# Varying an antibody Fv against a bacterial MOSC domain-containing protein

The target is a bacterial MOSC domain-containing protein, possibly a single domain of it: MGSLLGIYLRPAPGASVVGAEEARAVQGRGLEGDHARGGARQVTLLAREAWNEACAEVGTELDPSLRRANLLVEGVDLVRALGGVLRVGEVRIRLRGETTPCRLMEEARPGLLRALAPAGRGGVYGEVIGGGTLRCGDPVELEG

The starting Fv, with VH and VL each numbered sequentially: VH: EVTLKESGPALVKPTQTLTLTCTFSGFSFGYVDQAIGWIRQPPGKALEWLANIYYNDDKYYNPSLKNRLTISKDTSKNQVVLTMTNMDPVDTATYYCARNIFIGRIVWGQGTMVTVSS VL: DIQMTQSPSSLSASVGDRVTITCLASEDVRIRLAWYQQKPGKAPKLLIYALHLLQSGVPSRFSGSGSGTDYTLTISSLQPEDFATYYCQQMKSKLWTFGGGTKVEIK

Backbone model:
């Protein structure tokens, strides 16, 4: 199974992310301490493997928190999981769509925007349909 | 390329204060989970963590050495500085600067040998 | 603060042996555990981070595991280049606490 490697909270639009070892996920809202306010994009996820592939194409190792996704995961195919429910520890997230990287990635490293273009590399977003506490190290698996 | 370079005196007399500087390049010290720290190793002995400073200026010290250590950063100069007071011959060691990239992936400098002797 | 107790302090082994090194933490460090290899006169080299993730360029004969307070580095088939000192390290508490090291020597 996969695991949760990191939790990153975005306290305001454009602000630096804040790393956490745990965070509370609230059904219908997203993560406490994050600026997201419900809707379809309550939480965003990035696969470590996809980030690493993009970094390899641009010849450097970049901190995945640069992508500003809330949850860094490994060992799960996020694109294949779209439309389904991802369980992260006790938290349940319905995956709704792919996130689209913007020019901030190209500003961080020339070529990174192109390297993130293949499906799934830029991450996904979803809705919290079952709340609880997320902790780094929690198992990650697709339900059903 | 990410680089870390330790600089400071090779020889210090007992009771003097050691000042070590870590100069880094190839990254911006401002992303979450990033920290730079110092670790020492006396000849033939185990690694001993000394101190680290995080991107947000949070500082953490080895409790057994806390009263002797001060760590600081100057991001405009890409430097982290360690000060260790009241040096003693038992403090003779190789001193390493190290950086946490993310989630525990640490990159080490080459180290600098500091001898404490009369 | 979190203490790391590493055992054994040394061991003798032959090429091809399976080697197991244990690190006991004073509290659960979750995935914030790393393993390093150090050869004489060199800086430590990262082998494993985030409990079980292999650093790039590290052979697959190295593996990390553990849960709760007990953590293990395993070398499935010891090679001549693996005779070195190994350290565990925790980073959960923001302190970078190292274990005392395990010297692996040729038998």
């Amino acid at each position: 199974m996969g695991s949760l490697l990191g939790i990153y909270l975005r306290p305001a639009p454009g602000a630096s992310v804040v790393g956490a070892e745990e965070a509370r996920a609230v059904q219908g809202r997203g993560l406490e301490g994050d600026h997201a306010r419900g809707g379809a994009r309550q939480v965003t996820l990035l696969a470590r493997e996809a980030w690493n592939e993009a970094c390899a194409e641009v010849g450097t190792e970049l901190d995945p928190s640069l992508r500003r996704a809330n949850l860094l995961v490994e060992g799960v195919d996020l694109v294949r999981a779209l439309g389904g429910v991802l369980r992260v520890g006790e938290v349940r997230i319905r995956l709704r769509g792919e996130t689209t990287p913007c020019r901030l990635m190209e500003e961080a490293r020339p070529g990174l925007l192109r390297a993130l273009a293949p499906a799934g590399r830029g991450g996904v977003y979803g809705e919290v349909i079952g709340g609880g506490t997320l902790r780094c190290g929690d198992p990650v698996e697709l339900e059903g | 390329e990410v680089t870390l370079k330790e600089s400071g005196p090779a020889l210090v007399k007992p009771t003097q204060t050691l000042t070590l500087t870590c100069t880094f390049s190839g990254f911006s010290f401002g992303y979450v989970d990033q920290a730079i720290g110092w670790i020492r190793q006396p000849p033939g002995k185990a690694l001993e963590w000394l101190a680290n400073i995080y991107y947000n200026d949070d500082k953490y010290y080895n409790p057994s050495l806390k009263n002797r250590l001060t760590i600081s950063k100057d991001t405009s100069k890409n430097q982290v500085v360690l000060t260790m007071t009241n040096m003693d011959p038992v403090d003779t060691a190789t001193y390493y600067c190290a950086r946490n990239i993310f989630i525990g992936r640490i990159v080490w400098g080459q180290g600098t040998m500091v001898t404490v002797s009369s | 603060d979190i203490q790391m107790t590493q055992s054994p302090s040394s061991l003798s082994a032959s090429v091809g042996d399976r080697v197991t090194i244990t690190c006991l933490a004073s509290e659960d460090v979750r995935i914030r555990l790393a393993w390093y290899q150090q050869k004489p006169g060199k800086a430590p080299k990262l082998l494993i981070y985030a409990l079980h993730l292999l650093q790039s360029g590290v052979p697959s004969r190295f593996s990390g595991s553990g849960s709760g307070t007990d953590y293990t580095l395993t070398i499935s088939s010891l090679q001549p280049e693996d005779f070195a000192t190994y350290y565990c390290q925790q980073m959960k508490s923001k302190l970078w606490t190292f274990g005392g090291g395990t010297k692996v020597e040729i038998k």

All structures and binding effects described here are predicted by computation, not measured.

## 1. VH Q34→R + VH I101→P + VH R105→Y

What happens when VH Q34 in CDR-H1, which has no stable target contact, changes along with CDR-H3's VH I101, which grazes target E61 and D63, and VH R105, which forms a salt bridge with E61?

Predicted binding hardly moves, so the start remains the running best. VH R34 and P101 only brush target G19 and D63, respectively, and the salt bridge disappears. At target R48, a hydrogen bond from VL Y49 replaces packing by VL L53, so gains and losses may cancel.

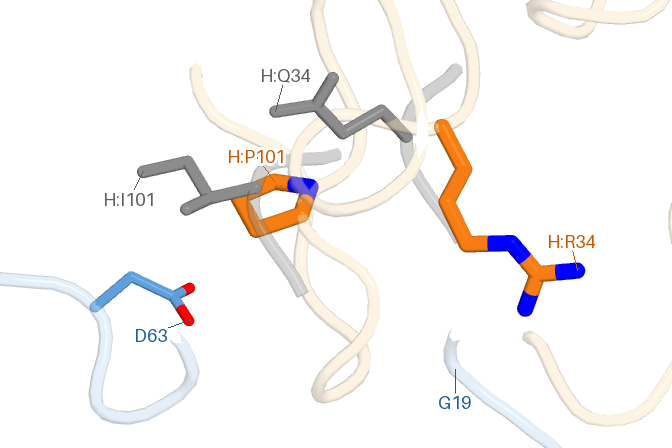
VH I101→P and VH Q34→R near target G19 and D63, with old side chains gray, new ones orange and target residues blue. Here and below, any dashes link polar atoms that lie close in one sampled model; the description keeps to bonds found in a majority of the models.

## 2. VH Y31→F + VH D33→Y + VH Y55→W

In CDR-H1, VH Y31 rests on target L66 and VH D33 skims Y8 and G19, while CDR-H2's VH Y55 just reaches V17. How do new aromatic side chains fare here?

The variant is predicted to improve binding and becomes the running best. VH F31 lies against target S16 and VH Y33 against V18, while VH W55 finds no lasting partner. A ring probably suits the nonpolar valine better than a carboxylate does, though no swap can be credited alone.

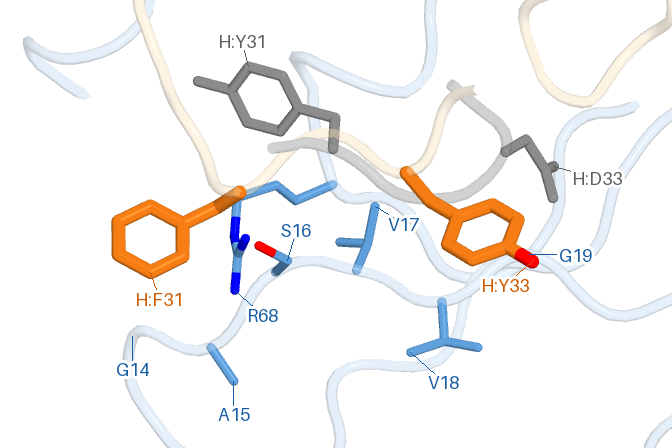
VH Y31→F and VH D33→Y beside target G14 to G19 and R68, with the old binder laid onto the new pose.

## 3. VH F31→L + VH R105→Y + VL R30→G

VH F31 touches target S16, and VH R105 pairs with E61. In CDR-L1, VL R30 lies along target R135, hydrogen-bonds to the C136 backbone and forms a salt bridge with D138. What comes of replacing them together?

The calculation strongly disfavors this variant, and it is dropped. It cannot be placed reliably on the target, so its contacts are unknown. Removing both arginines from their acidic partners is a plausible cause.

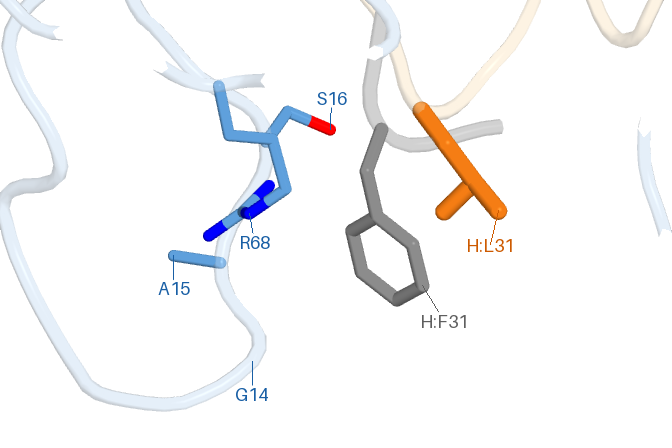
VH F31→L laid onto the earlier design's pose, near target G14, A15, S16 and R68.

## 4. VH I101→N

VH I101 in CDR-H3 now sits against target loop residue D63. What does a polar side chain of similar size do there?

It outperforms the running best in silico and is carried forward. VH N101 hydrogen-bonds to target D63, and VH W55 settles against V18. The amide likely helps by offering the carboxylate a hydrogen-bond donor, which isoleucine's side chain lacks.

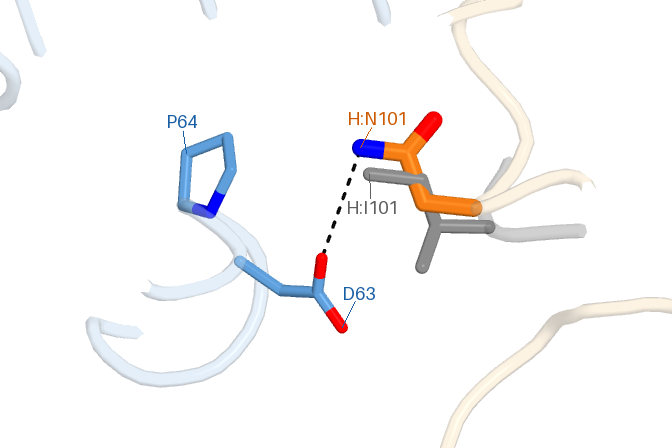
VH I101→N beside target D63 and P64.

## 5. VH V32→I + VL H52→Y + VL K92→Y

VH V32 contacts target S65, VL H52 in CDR-L2 grazes S3 and E74, and VL K92 in CDR-L3 has no regular partner. How is extra bulk received?

It is predicted to impair binding severely, and the running best stands. VL Y52 hydrogen-bonds to target S3 and E74, and VL Y92 meets E21. However, VH I32 only skims target D63 and S65, and VL L53 leaves E74. Crowding is possible, but this variant cannot apportion blame.

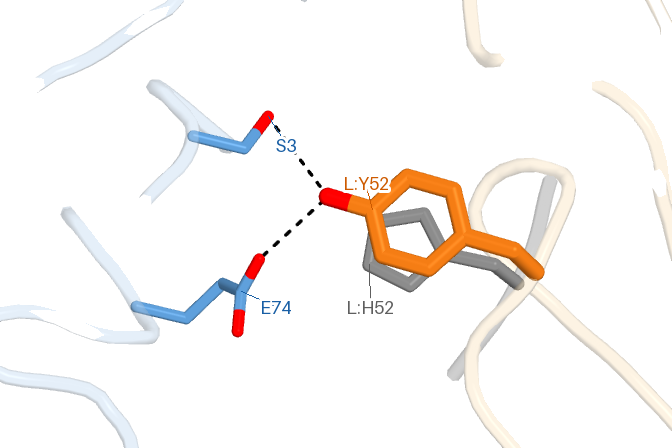
VL H52→Y beside target S3 and E74.

## 6. VH G30→S

Does it matter if VH G30, a CDR-H1 residue with no consistent target contact, gains a small side chain?

The calculation is indifferent, so glycine stays. VH S30 lightly touches target S16, while VH Y33 loses its packing against V18. The position seems peripheral.

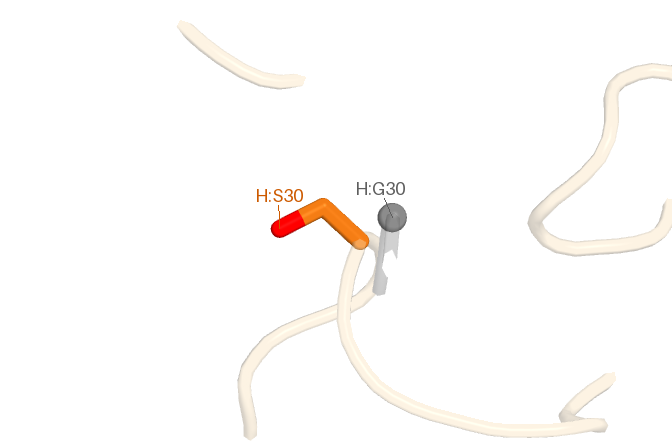
VH G30→S, with no target residue close enough to be drawn.

## 7. VH V32→I

VH V32 in CDR-H1 rests against S65 in a target helix. What does lengthening it by one carbon do on its own?

The variant underperforms in silico, and valine is kept. VH I32 still rests against target S65, so the contacts do not explain the loss.

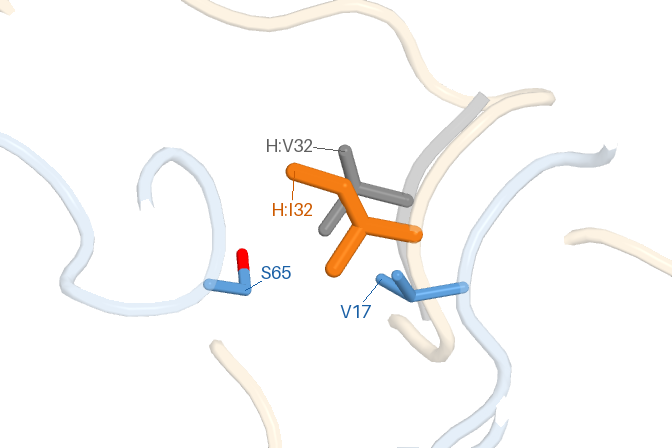
VH V32→I near target V17 and S65.

## 8. VH F102→L + VL L33→R + VL K92→Y

VH F102 in CDR-H3 spreads over target G6, Y8, G19 and A20, whereas VL L33 and K92 make no sustained target contact. What follows from swapping all three?

This combination is disfavored by the calculation and set aside. VH L102 retains only target Y8, VL R33 finds no partner, and VL Y92 meets E21. Packing also lapses between VH Y33 and target V18, VL I31 and target L5, and VL L53 and target E74. A flat ring may cover the glycine-rich patch better than leucine, although the other swaps could contribute.

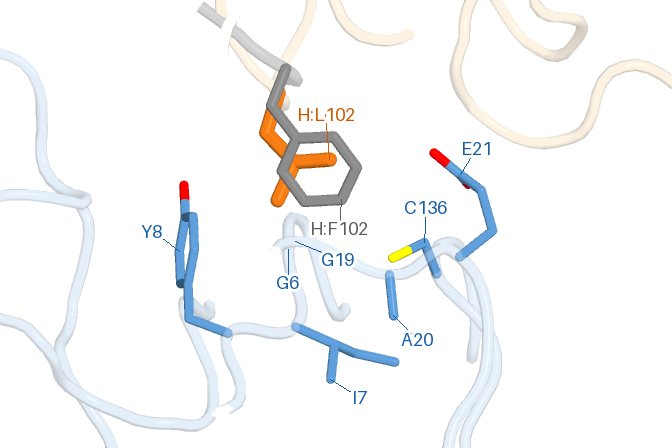
VH F102→L among target G6 to Y8, G19 to E21 and C136.

## 9. VH S28→E + VH V32→I + VL K92→Y

What if VH V32, which touches target S65, changes together with VH S28 in CDR-H1 and VL K92, neither of which steadily engages the target?

A large loss of binding is predicted, and nothing is kept. VH I32 now contacts target V18, while VH Y33 and W55 lose that residue and VH F102 loses G6. VL Y92 meets target E21, and VH E28 stays unengaged. The drop exceeds that of VH V32→I alone, suggesting an added cost from one or both companions.

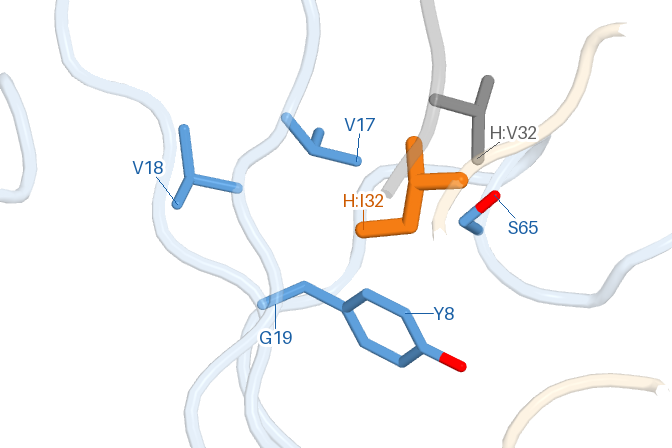
VH V32→I near target Y8, V17, V18, G19 and S65.

## 10. VL H52→Y

VL H52 only just reaches the target strand residues S3 and E74. How does tyrosine fare there by itself?

The swap is predicted to impair binding, so histidine remains. VL Y52 hydrogen-bonds to both residues and presses against target E74, and VH F102 gains E21, but VH Y33 loses V18. The new bonds may not repay the cost of shedding water and disturbing packing elsewhere.

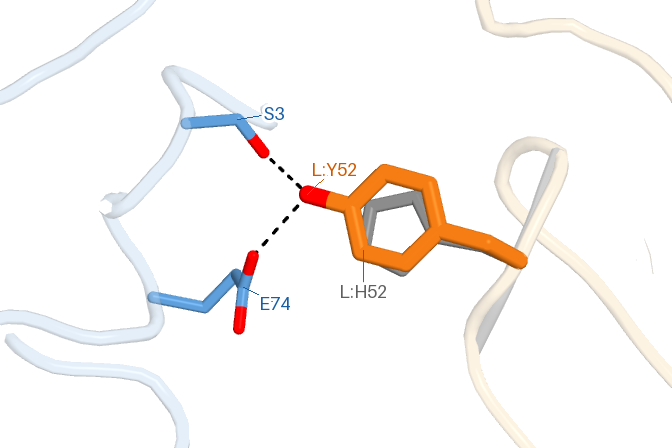
VL H52→Y with target S3 and E74.

## 11. VL R30→Y

VL R30 engages target R135, the C136 backbone and the charge of D138. What is the effect of a neutral ring in its place?

The calculation disfavors it, and arginine stays. VL Y30 contacts target E21, E22 and R135, hydrogen-bonding to E22. The Fv shifts, bringing VH V2 and G26 to the target's T60–E61 stretch, while VH R99 and N101 release D63 and VH W55 leaves V18. The arginine's charge and backbone bond probably help orient the whole Fv.

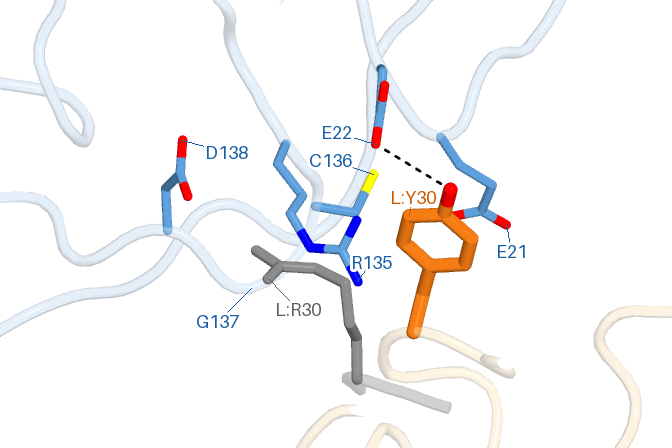
VL R30→Y beside target E21, E22 and R135 to D138.

## 12. VH F31→S + VH W55→V + VL R30→I

The VH F31 backbone hydrogen-bonds to target S16, VH W55 leans on V18, and VL R30 holds R135, C136 and D138. What do smaller side chains bring?

The variant underperforms by a wide margin in silico and is discarded. No dependable bound arrangement emerges. Losing VL R30 is a likely contributor, given variant 11, but its share is not isolated.

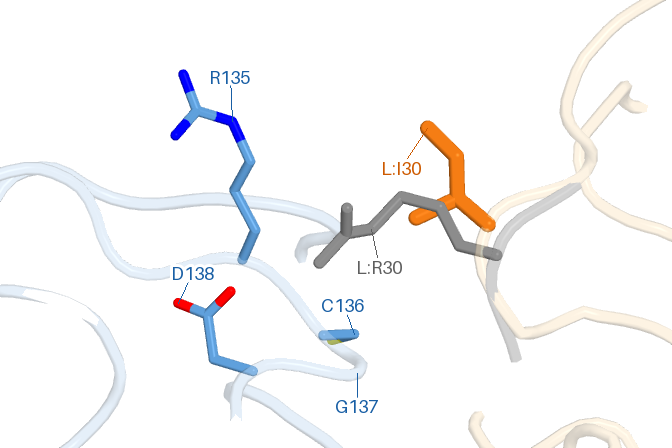
VL R30→I laid onto the earlier design's pose, near target R135 to D138.

## 13. VH F31→T

VH F31 bonds to target S16 through its main chain. How much does its ring matter?

Predicted binding is essentially unchanged, and the running best keeps phenylalanine. VH T31 makes the same backbone hydrogen bond, which probably explains the tolerance.

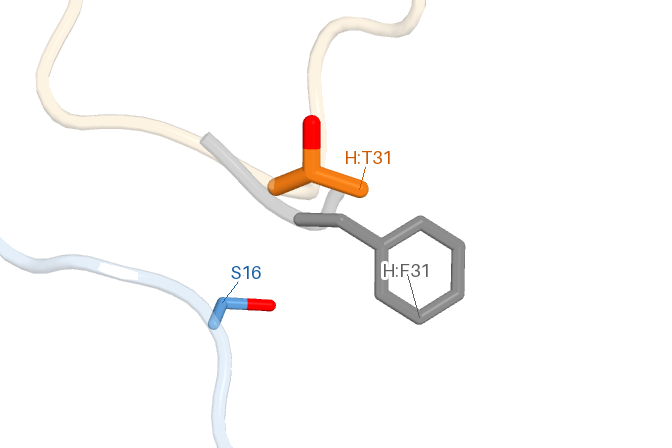
VH F31→T beside target S16.

## 14. VL S56→T

VL S56 in CDR-L2 brushes target E61. What does an added methyl group change?

The variant comes out about level in silico and is not adopted. VL T56 hydrogen-bonds to target E61, perhaps gaining little over the bonds that water would supply.

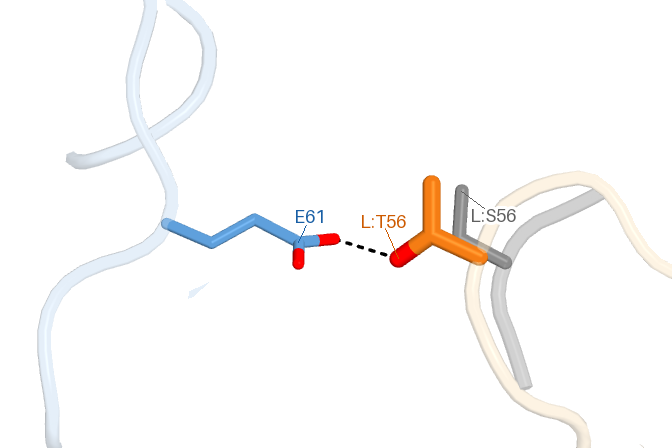
VL S56→T beside target E61.

## 15. VH S28→E + VH Y33→D + VH R105→S

VH S28 has no steady partner, VH Y33 covers target V18 and G19, and VH R105 pairs with E61. How does a more negative VH perform?

It is predicted to impair binding, leaving the running best in place. VH D33 merely grazes target G19, and VH E28 and S105 are unengaged. VH F31 and V32 gain packing, but VH W55 loses target V18, and VH R99 and N101 lose their bonds to D63. Added negative charge may be unwelcome near this acidic loop, and the missing ring may also count.

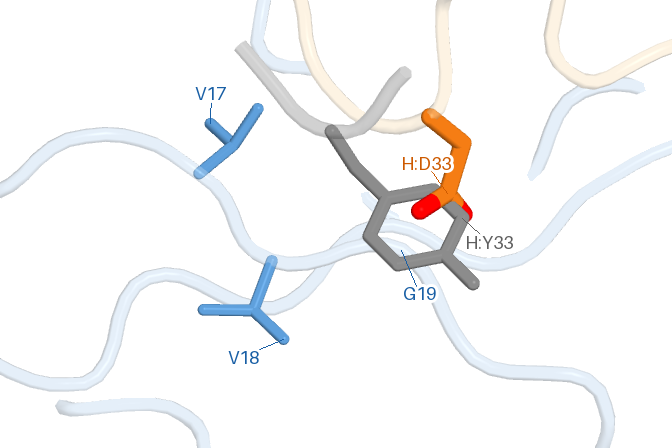
VH Y33→D near target V17, V18 and G19.

## 16. VL Y49→L

VL Y49 is a framework residue in faint contact with R48 of a target helix. What happens with leucine there?

The swap is heavily disfavored by the calculation, and tyrosine is retained. VL L49 has no stable target contact, and the Fv moves. VH R99 switches from target D63 to E61, VH V2 and I103 gain packing, and VH Y33 and W55 both lose V18. The tyrosine may support the neighboring binding loops.

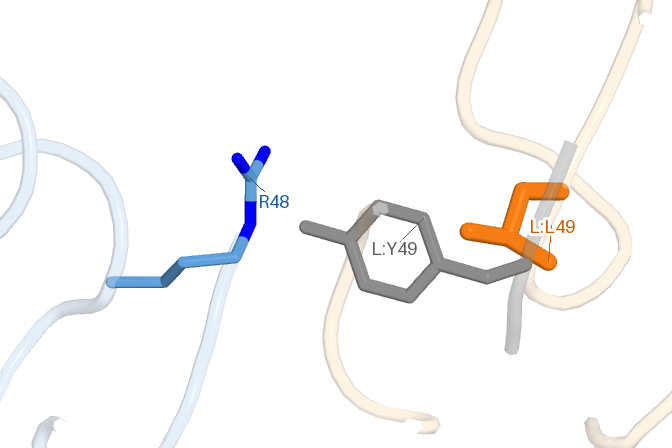
VL Y49→L near target R48.

## What does this target want from a binder?

The overall best is variant 4, which carries VH Y31→F + VH D33→Y + VH Y55→W + VH I101→N. It has a confidently modelled interface and is predicted to bind far better than the start.

Its sequence: VH: EVTLKESGPALVKPTQTLTLTCTFSGFSFGFVYQAIGWIRQPPGKALEWLANIYWNDDKYYNPSLKNRLTISKDTSKNQVVLTMTNMDPVDTATYYCARNNFIGRIVWGQGTMVTVSS VL: DIQMTQSPSSLSASVGDRVTITCLASEDVRIRLAWYQQKPGKAPKLLIYALHLLQSGVPSRFSGSGSGTDYTLTISSLQPEDFATYYCQQMKSKLWTFGGGTKVEIK

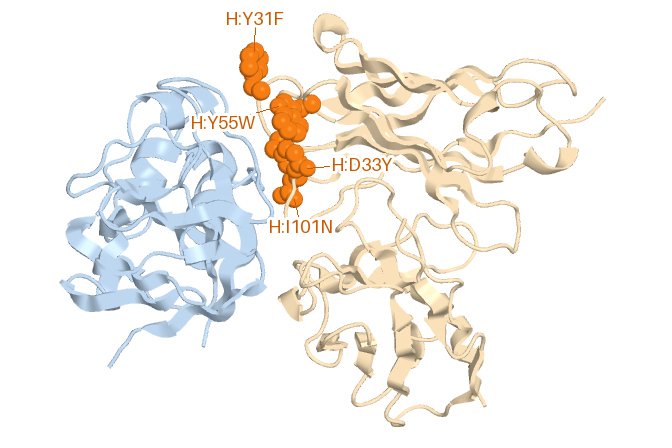
The final complex, with the target pale blue, the binder pale orange and side chains that differ from the start as orange spheres.

The predictions favor positive charges and hydrogen-bond donors facing several target acids. Arginine at VL 30, opposite D138, and asparagine at VH 101, opposite D63, have support from single swaps. VH R99, VH R105 and VL R32 form modelled salt bridges with target D63, E61 and E21, respectively, although one combination loses VH R105 at no net cost.

They also favor aromatic cover for the target's nonpolar patch, with VH Y33 and W55 on V18 and VH F102 across G6, Y8, G19 and A20, though this evidence comes from combined swaps. Aliphatic side chains complete the modelled interface, with VL I31 and L53 on target L5 and VH I103 on target L72.

VH 30, VH 31 and VL 56 each tolerate a small polar residue. The calculation argues against replacing VL R30, enlarging VH V32 to isoleucine or VL H52 to tyrosine, trading VL Y49 for leucine and, more tentatively, making VH more acidic. Extra hydrogen bonds do not guarantee better predicted binding, and a residue that scarcely meets the target can still matter greatly.